Antibody recognition of a bacterial fatty-acid synthase

The surface covered by this antibody Fv centred on a loop of a bacterial fatty-acid synthase, where leucine, lysine, proline, serine and histidine followed one another. Around the loop lay a helix bearing polar and aromatic side chains, an arginine on a separate loop, and a stretch rich in aspartate.

The target sequence, which may be one domain of the enzyme, was: MDKTNQYRQIVKQVITQYSHLKPSHGNIRLDTIFDEAQDRYGLMQVGWDRGKRVRGNLIYITLSGEKVIVEYDGMDSGITQDLIDNGIPEADIILAFVPQQDSQLSA

The starting antibody was: VH: QVQLVQSGAEVKKPGASVKVSCKAFGYTFTDYYIHWVRQAPGQGLEWVGWIDPESGKTNYAQKFQGRVTMTRDTSISTAYMELSRLRSDDTAVYYCARDRGFALALIIWGQGTMVTVSS VL: DIQMTQSPSSVSASVGDRVTIACRASESVGYALNWYQQRPGKAPQLLIYAAVLRGSGVPSRFSGSGSGTDFTLTINSLQPEDFATYYCQQTDDYPFTFGGGTKLEIK

Structure prediction before any mutation:
Amino acid sequence: MDKTNQYRQIVKQVITQYSHLKPSHGNIRLDTIFDEAQDRYGLMQVGWDRGKRVRGNLIYITLSGEKVIVEYDGMDSGITQDLIDNGIPEADIILAFVPQQDSQLSA
Amino acid sequence: QVQLVQSGAEVKKPGASVKVSCKAFGYTFTDYYIHWVRQAPGQGLEWVGWIDPESGKTNYAQKFQGRVTMTRDTSISTAYMELSRLRSDDTAVYYCARDRGFALALIIWGQGTMVTVSS
Amino acid sequence: DIQMTQSPSSVSASVGDRVTIACRASESVGYALNWYQQRPGKAPQLLIYAAVLRGSGVPSRFSGSGSGTDFTLTINSLQPEDFATYYCQQTDDYPFTFGGGTKLEIK
């Protein structure tokens, strides 16, 4: 399995694990959005909590070259380590939301 | 710095009531439920209930229904748990905890409040 | 009430060992299972949520698995700070019951 295809499978697996979350309150669902043609992978929350609309991105990951780009991690550091644990080298992970002079894994 | 700070230890006689406070810091108090969990000495954890600080709505474990009252004061970001008609087997550390918004995962815990019920 | 049965109730192990702790629910809870660590004299801390997801700042040596009724917490390469008591909790149906705990002791 080539490197990029291996990374696609890992990214989908990790996001799918998060899609099993149940909201603590409110009527909210989590939708996976996987676009393999453009290598864009996301987890969205959609619903209502006490009369307030809840709609937002929780995770957004893209692949470019042989790199995995974490565009957004609303789960506070857990997603990057999950990617590493499933076989994506740290050197191949880019945190797009972190300034480049201090791009590193967050806890 | 998100944290929950609880009131100090209490010693009570059987039949009395106790009210434990839990003050929230570092986040919007009304955005998350506050749960209460207790632990008798040398024993495991027991879920007591939760309060929604925004509405004041509560959910209590059936075991405590009729004896527990959870309230809050949003002006000082503080939740309260009152347990009445205390018995010796109510002796425990009482924790407040905030969930993270998903999975009812209790991510922020207070330091605990020891309540001792003895004659 | 959904009863949560943990096994073993205690285990002795050495630094560097691999330990598994089981949690069984009396009826299916799907993925609605959390794991907590409690060091002596301290409040519990979240380790795993939604059966398989690592909490923020939790070392990669901790992993959760399972769904439905049978769940496992695995600790690889034990460290001195891992000697504590571990609790599972189901959050599928009220009341949100905990397992009886597993005390992990230094050998």

All structures here were modelled, so every effect on binding is a prediction and not a measurement. Residues are numbered sequentially along each chain, without an antibody numbering scheme. Antibody residues are marked heavy or light, and all others belong to the target. Each round was made from, and compared with, the best design so far, called the template.

1. Heavy Ala103→Ser was paired with light Ala32→Asp. The heavy alanine, in CDR-H3, had made a backbone-to-backbone hydrogen bond with Lys22, while the light alanine, in CDR-L1, had no steady contact. Computed binding went up, and the pair entered the template. Light Asp32 lay against Lys22 in a salt bridge, whereas heavy Ser103 only grazed the loop and heavy Phe102 lost contacts with Pro23, Ser24 and Leu30. The new charge pair was a plausible source of the gain, but neither mutation was tested alone.

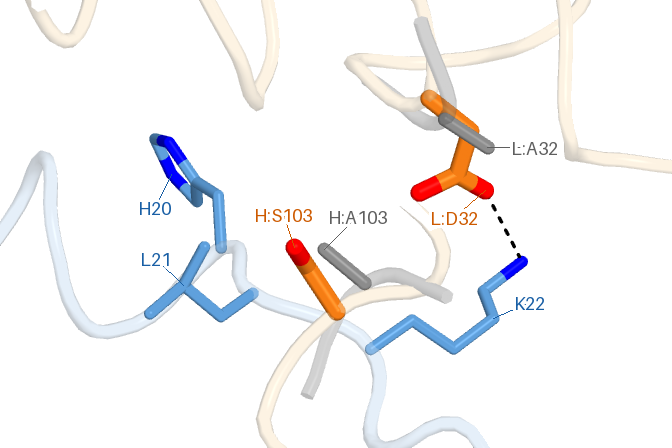
Heavy Ala103→Ser and light Ala32→Asp near His20, Leu21 and Lys22, with old side chains gray, new ones orange and target residues blue. Dashes in these pictures mark polar contacts in a single prediction; the text goes by what most predictions agree on, which may be fewer bonds.

2. Heavy Asp99→Arg and heavy Phe102→Leu altered CDR-H3, where the aspartate had hydrogen-bonded to Ser24 and the phenylalanine had rested on Leu21. The pair was computed to be strongly unfavorable and was dropped. No reliable bound arrangement emerged, so new contacts could not be assigned. Replacing a short acid with a long cation may have disrupted the fit around Ser24, although this round could not separate the two mutations.

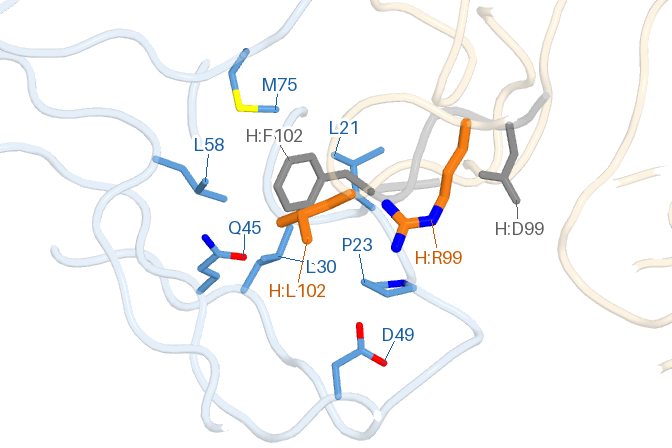
Heavy Asp99→Arg and heavy Phe102→Leu, with target residues including Leu21, Pro23, Leu58 and Met75.

3. Light Val52→Ala shortened a CDR-L2 residue that lay against Gln17, and light Asp92→Asn neutralized a CDR-L3 residue that brushed Lys22. Computed binding was essentially unchanged, and the template was kept. The alanine had no steady contact, while the asparagine made a backbone-mediated hydrogen bond with Lys22. Either both changes mattered little or their effects cancelled.

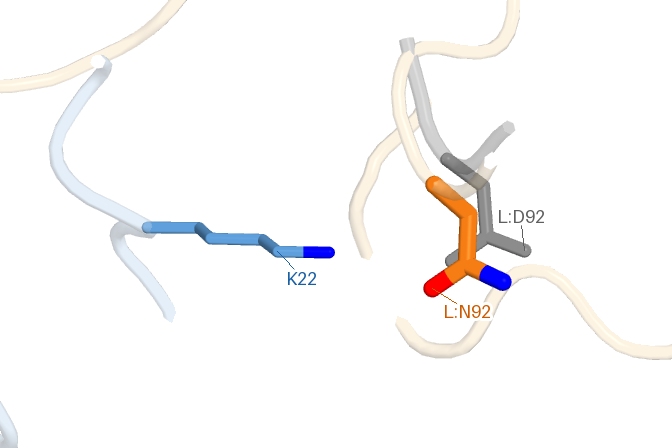
Light Asp92→Asn beside target Lys22.

4. Heavy Ser103→Thr came with light Val52→His. The serine had skimmed the loop from Leu21 to Ser24, and the valine had touched Gln17. Computed binding went down sharply, and neither mutation was retained. The complex could not be modelled with confidence. Both side chains were larger than those they replaced, so crowding at either site was a possible cause.

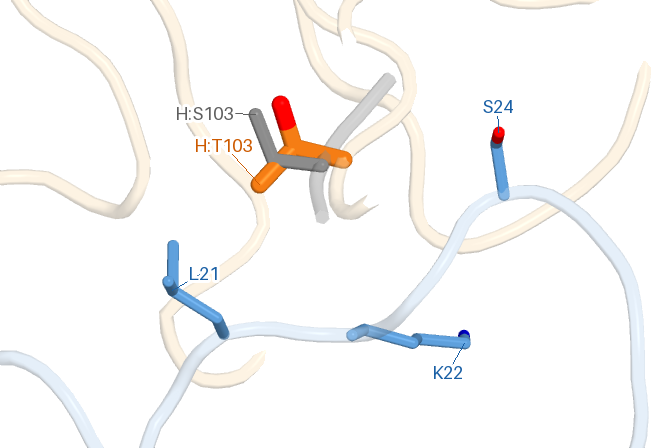
Heavy Ser103→Thr with target Leu21, Lys22 and Ser24.

5. Light Tyr31→Gln replaced a CDR-L1 ring that leaned on His20. The mutation was computed to be unfavorable, and the tyrosine stayed. Glutamine still touched His20 and added a hydrogen bond to it, and heavy Asp31 gained a backbone hydrogen bond with His25. A broad, rigid aromatic face probably suited the histidine better than a flexible amide, which must give up bonds to water to make new ones.

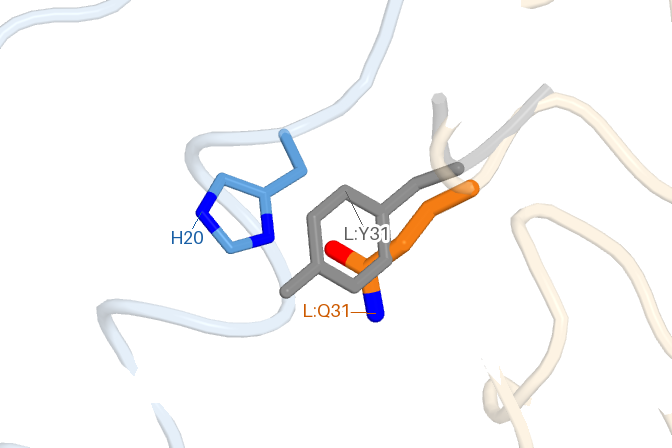
Light Tyr31→Gln beside target His20.

6. Light Leu53→Val and light Arg54→Lys were conservative changes in CDR-L2. The leucine had spanned Gln17, Tyr18 and Leu21, and the arginine had formed a salt bridge with Asp85. Computed binding went down, leaving the template as it was. Lysine preserved the bridge and heavy Arg100 gained packing against Asp76, but valine no longer reached Leu21. That lost hydrophobic contact offered a likely explanation, though a cost from the lysine could not be excluded.

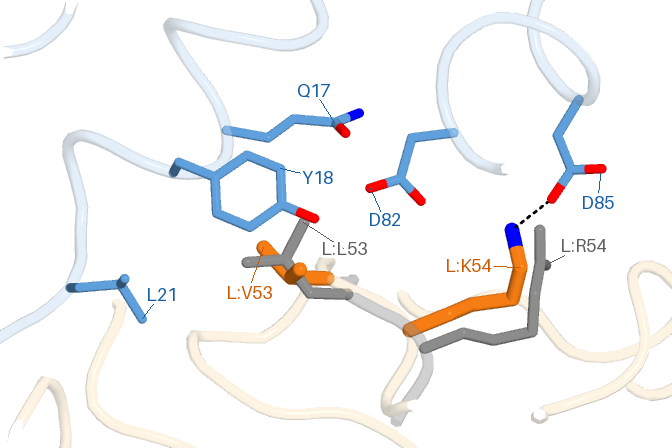
Light Leu53→Val and light Arg54→Lys with target Gln17, Tyr18, Leu21, Asp82 and Asp85.

7. Heavy Glu54→Gln removed a charge from CDR-H2 at a position in marginal contact with Arg50. The change was computed to be about neutral and was not adopted. Glutamine lay along Arg50 and hydrogen-bonded to it, and the backbone bond between heavy Asp31 and His25 appeared again. Either an acid or an amide seemed acceptable here, perhaps because heavy Asp52 already offered the arginine a countercharge.

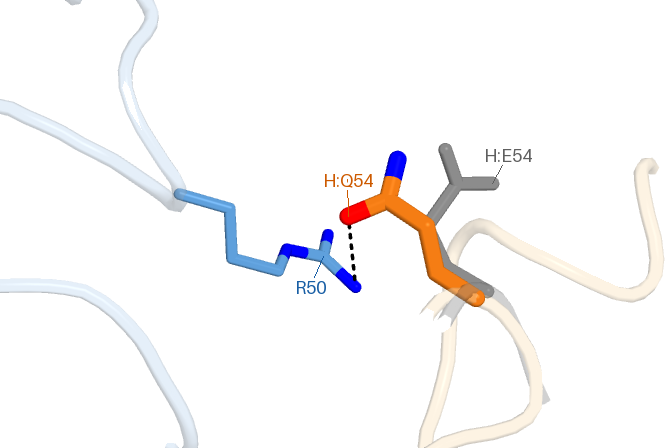
Heavy Glu54→Gln beside target Arg50.

8. Heavy Tyr33→Leu, in CDR-H1, was combined with light Val52→Gln. The tyrosine had covered Ser24 and His25, and the valine had met Gln17. Computed binding held roughly level, so the template stood. Leucine covered the same two residues, while glutamine made only glancing contact with Gln17. Backbone hydrogen bonds also linked heavy Thr30 to Arg50 and heavy Asp31 to His25. An aliphatic group could apparently stand in for this ring, at least in this combination.

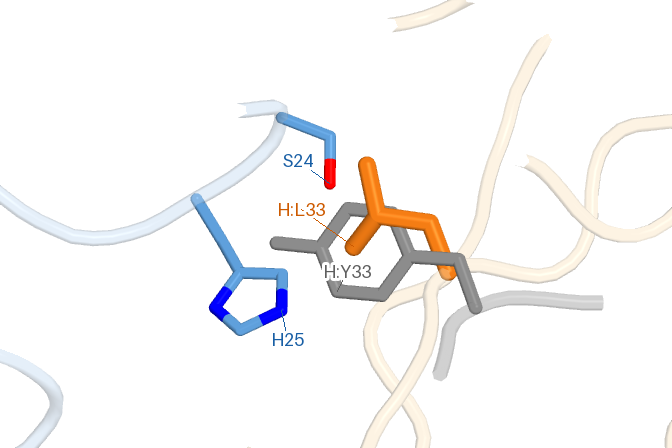
Heavy Tyr33→Leu with target Ser24 and His25.

9. Light Arg54→Pro replaced the salt-bridge partner of Asp85. It was computed to be unfavorable and was set aside. Proline sat against Asp82, but the bridge was gone. The acidic helix probably preferred a positive neighbor, and proline's constrained backbone may have added a penalty.

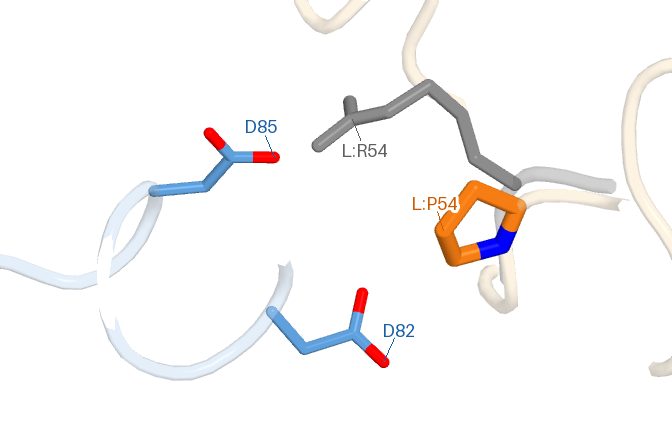
Light Arg54→Pro with target Asp82 and Asp85.

10. Heavy Phe102→His put a smaller, more polar ring in place of one resting on Leu21. There was no appreciable change in computed binding, and phenylalanine remained in the template. Histidine lightly touched Gln45, Leu58 and the loop from Leu21 to Ser24, and heavy Asp31 again bonded to His25. That such loose contact served equally well suggested that the phenyl ring contributed no special fit.

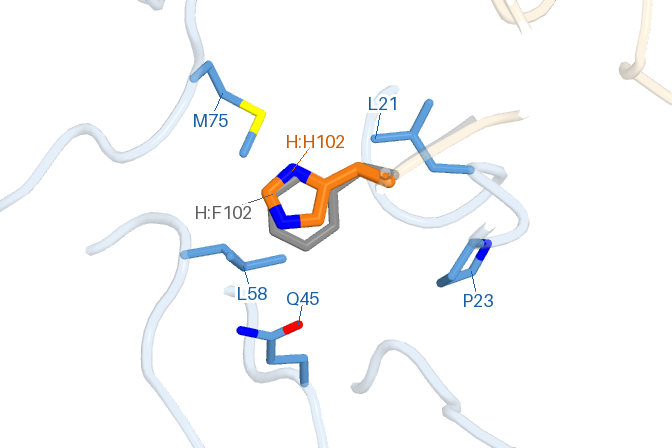
Heavy Phe102→His among target Leu21, Pro23, Gln45, Leu58 and Met75.

11. Light Val52→Ser and light Arg54→Pro changed the residues that had contacted Gln17 and Asp85, respectively. Computed binding went down steeply, and the pair was discarded. The model gave no dependable placement of the antibody. Because proline alone had cost less in round 9, serine appeared to compound the damage, perhaps by loosening a second hold of the same CDR.

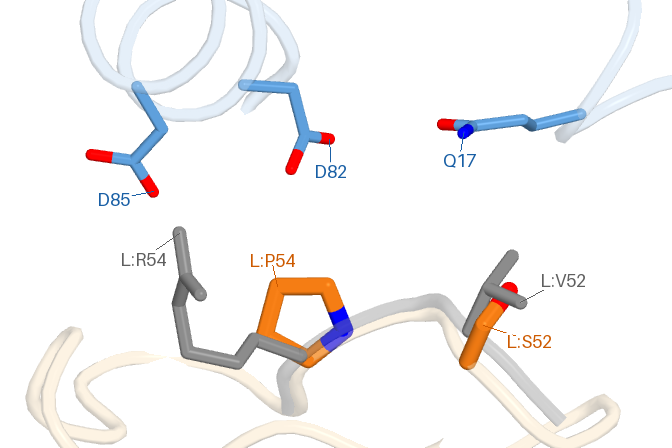
Light Val52→Ser and light Arg54→Pro with target Gln17, Asp82 and Asp85.

12. Heavy Arg100→Tyr exchanged a CDR-H3 residue that had formed a salt bridge with Asp76. The mutation was computed to be favorable and joined the template. Tyrosine lay against Asp76, and heavy Asp31 gained its backbone bond with His25. A salt bridge can yield little once the costs of shedding water and ordering a long side chain are paid, and the stiffer ring may have covered this spot more cheaply.

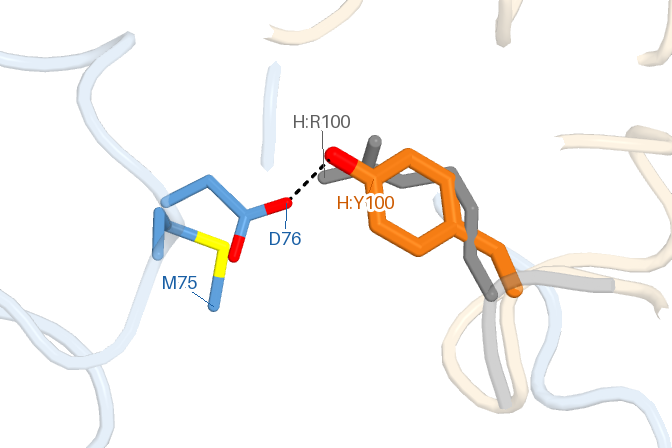
Heavy Arg100→Tyr with target Met75 and Asp76.

13. Heavy Phe102→Leu was made alone, in a template where the phenylalanine now contacted Leu58 and Met75. Computed binding went up, and leucine was carried forward. It kept the Leu58 contact, while heavy Tyr33 gained packing against Ser24 and light Arg54 a backbone hydrogen bond with Ser77. The smaller hydrophobe may have let the surrounding loops settle. The result also pointed to heavy Asp99→Arg as the likelier liability in round 2, although the template had since changed.

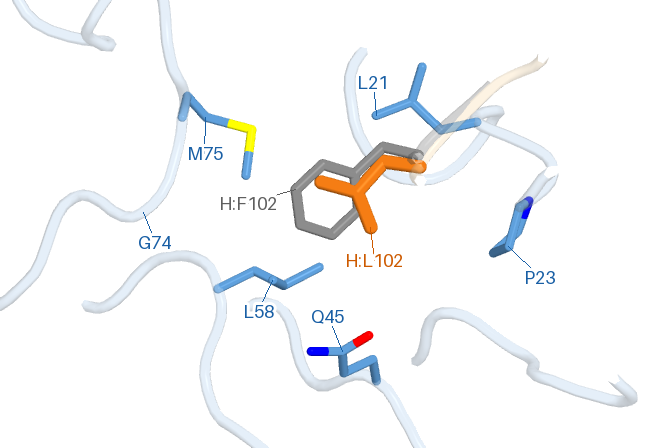
Heavy Phe102→Leu among target Leu21, Pro23, Gln45, Leu58, Gly74 and Met75.

14. Heavy Asp31→Phe accompanied heavy Gly101→Ala. Through backbone hydrogen bonds, the aspartate had engaged His25 and the glycine Ser24. Together the mutations were computed to be highly unfavorable, and both were rejected. Heavy Phe31 made a backbone bond with Arg50 instead, and alanine kept only part of the glycine's bonding. Ser24 gained a backbone bond with heavy Tyr100 but lost its contacts with heavy Tyr33 and heavy Asp99. The added methyl group may have disturbed a close fit, though the phenylalanine could have shared the blame.

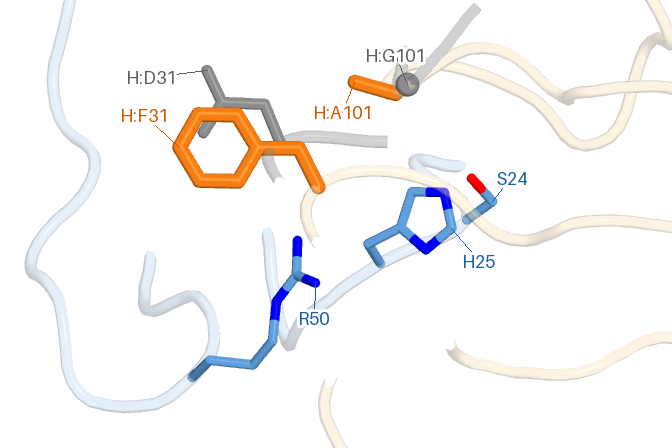
Heavy Asp31→Phe and heavy Gly101→Ala with target Ser24, His25 and Arg50.

15. Heavy Leu102→Gln placed an amide where leucine had met Leu58. Computed binding went down, so leucine was retained. Glutamine hydrogen-bonded to the backbone of Gly74 and gave up the Leu58 contact. The bond probably failed to repay the lost nonpolar packing. Since histidine had matched phenylalanine earlier, shape seemed to matter here along with polarity.

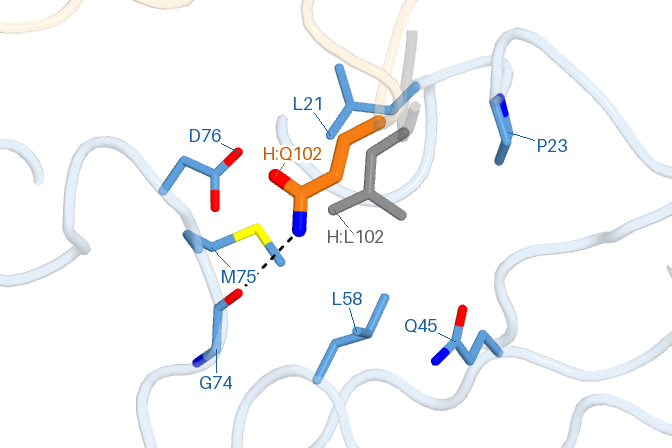
Heavy Leu102→Gln with target residues including Leu21, Leu58, Gly74 and Met75.

16. Light Asp32→Tyr was joined by light Ala50→Val in CDR-L2. The aspartate had paired with Lys22, and the alanine had just reached Leu21. This combination was computed to be unfavorable and went no further. Tyrosine lay against Lys22 without a salt bridge, and valine contacted His20 and Leu21. Heavy Leu102 gained contact with Leu21 and a backbone bond with Lys22, while light Leu53 lost its hold on Leu21. The missing charge pair, the rearrangement around Leu21, or both could have outweighed the additions.

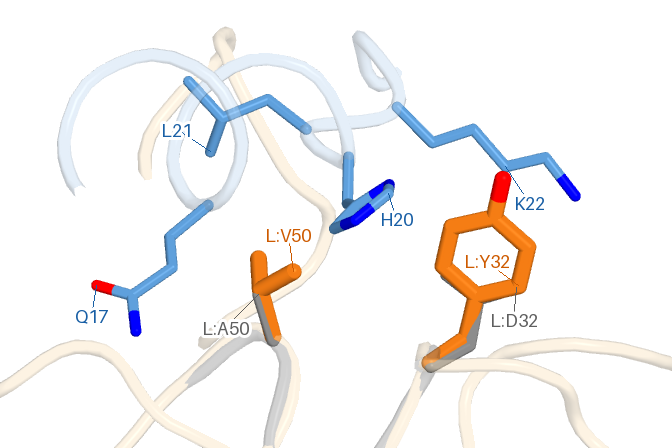
Light Asp32→Tyr and light Ala50→Val with target Gln17, His20, Leu21 and Lys22.

17. Heavy Asp99→Glu and heavy Gly101→Val enlarged two residues that hydrogen-bonded to Ser24. Computed binding went down by a wide margin, and the template was unchanged. Glutamate kept its bond, but valine lost the backbone bonding and merely grazed Asp76. Heavy Leu102 picked up Pro23, while packing was lost between heavy Tyr33 and Ser24 and between light Asp32 and Lys22. As in round 14, a side chain in place of glycine probably obstructed the target loop, although neither round isolated that change.

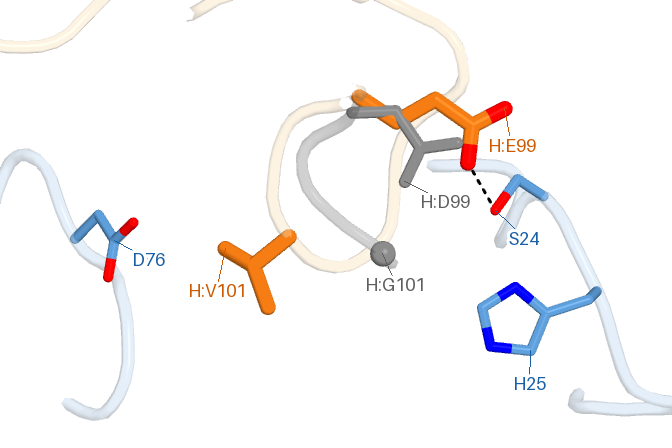
Heavy Asp99→Glu and heavy Gly101→Val with target Ser24, His25 and Asp76.

The best design overall was the template from round 13, carrying heavy Arg100→Tyr, heavy Phe102→Leu, heavy Ala103→Ser and light Ala32→Asp. Its predicted binding ranked far above that of the starting antibody, and its interface was modelled with confidence.

Its sequence was: VH: QVQLVQSGAEVKKPGASVKVSCKAFGYTFTDYYIHWVRQAPGQGLEWVGWIDPESGKTNYAQKFQGRVTMTRDTSISTAYMELSRLRSDDTAVYYCARDYGLSLALIIWGQGTMVTVSS VL: DIQMTQSPSSVSASVGDRVTIACRASESVGYDLNWYQQRPGKAPQLLIYAAVLRGSGVPSRFSGSGSGTDFTLTINSLQPEDFATYYCQQTDDYPFTFGGGTKLEIK

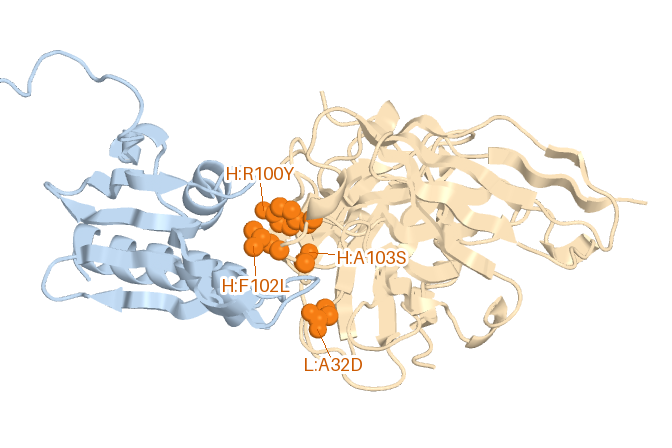
The whole final complex, with the target pale blue, the antibody pale orange and the side chains that differ from the start as orange spheres.

The predictions favored a binder that closely enclosed target Ser24, with backbone bonds from glycine at heavy 101, a hydrogen bond from aspartate at heavy 99, and packing from heavy Leu104 and a tyrosine or possibly leucine at heavy 33. Nearby, they preferred tyrosine to arginine at heavy 100, against Asp76, and a compact hydrophobe, leucine, at heavy 102, against Leu58. Acids at heavy 52 and heavy 54 faced Arg50, though an amide served equally at the latter.

In the light chain, the favored pattern was an aromatic ring at 31 for target His20, an acid at 32 for Lys22, a leucine at 53 long enough to reach Leu21, and a positive side chain at 54 for Asp85. The predictions argued against proline at light 54 and against trading packing for a glutamine hydrogen bond at light 31 or heavy 102. On the less direct evidence of paired mutations, they also discouraged arginine at heavy 99, extra bulk at heavy 103, and adding a side chain at heavy 101.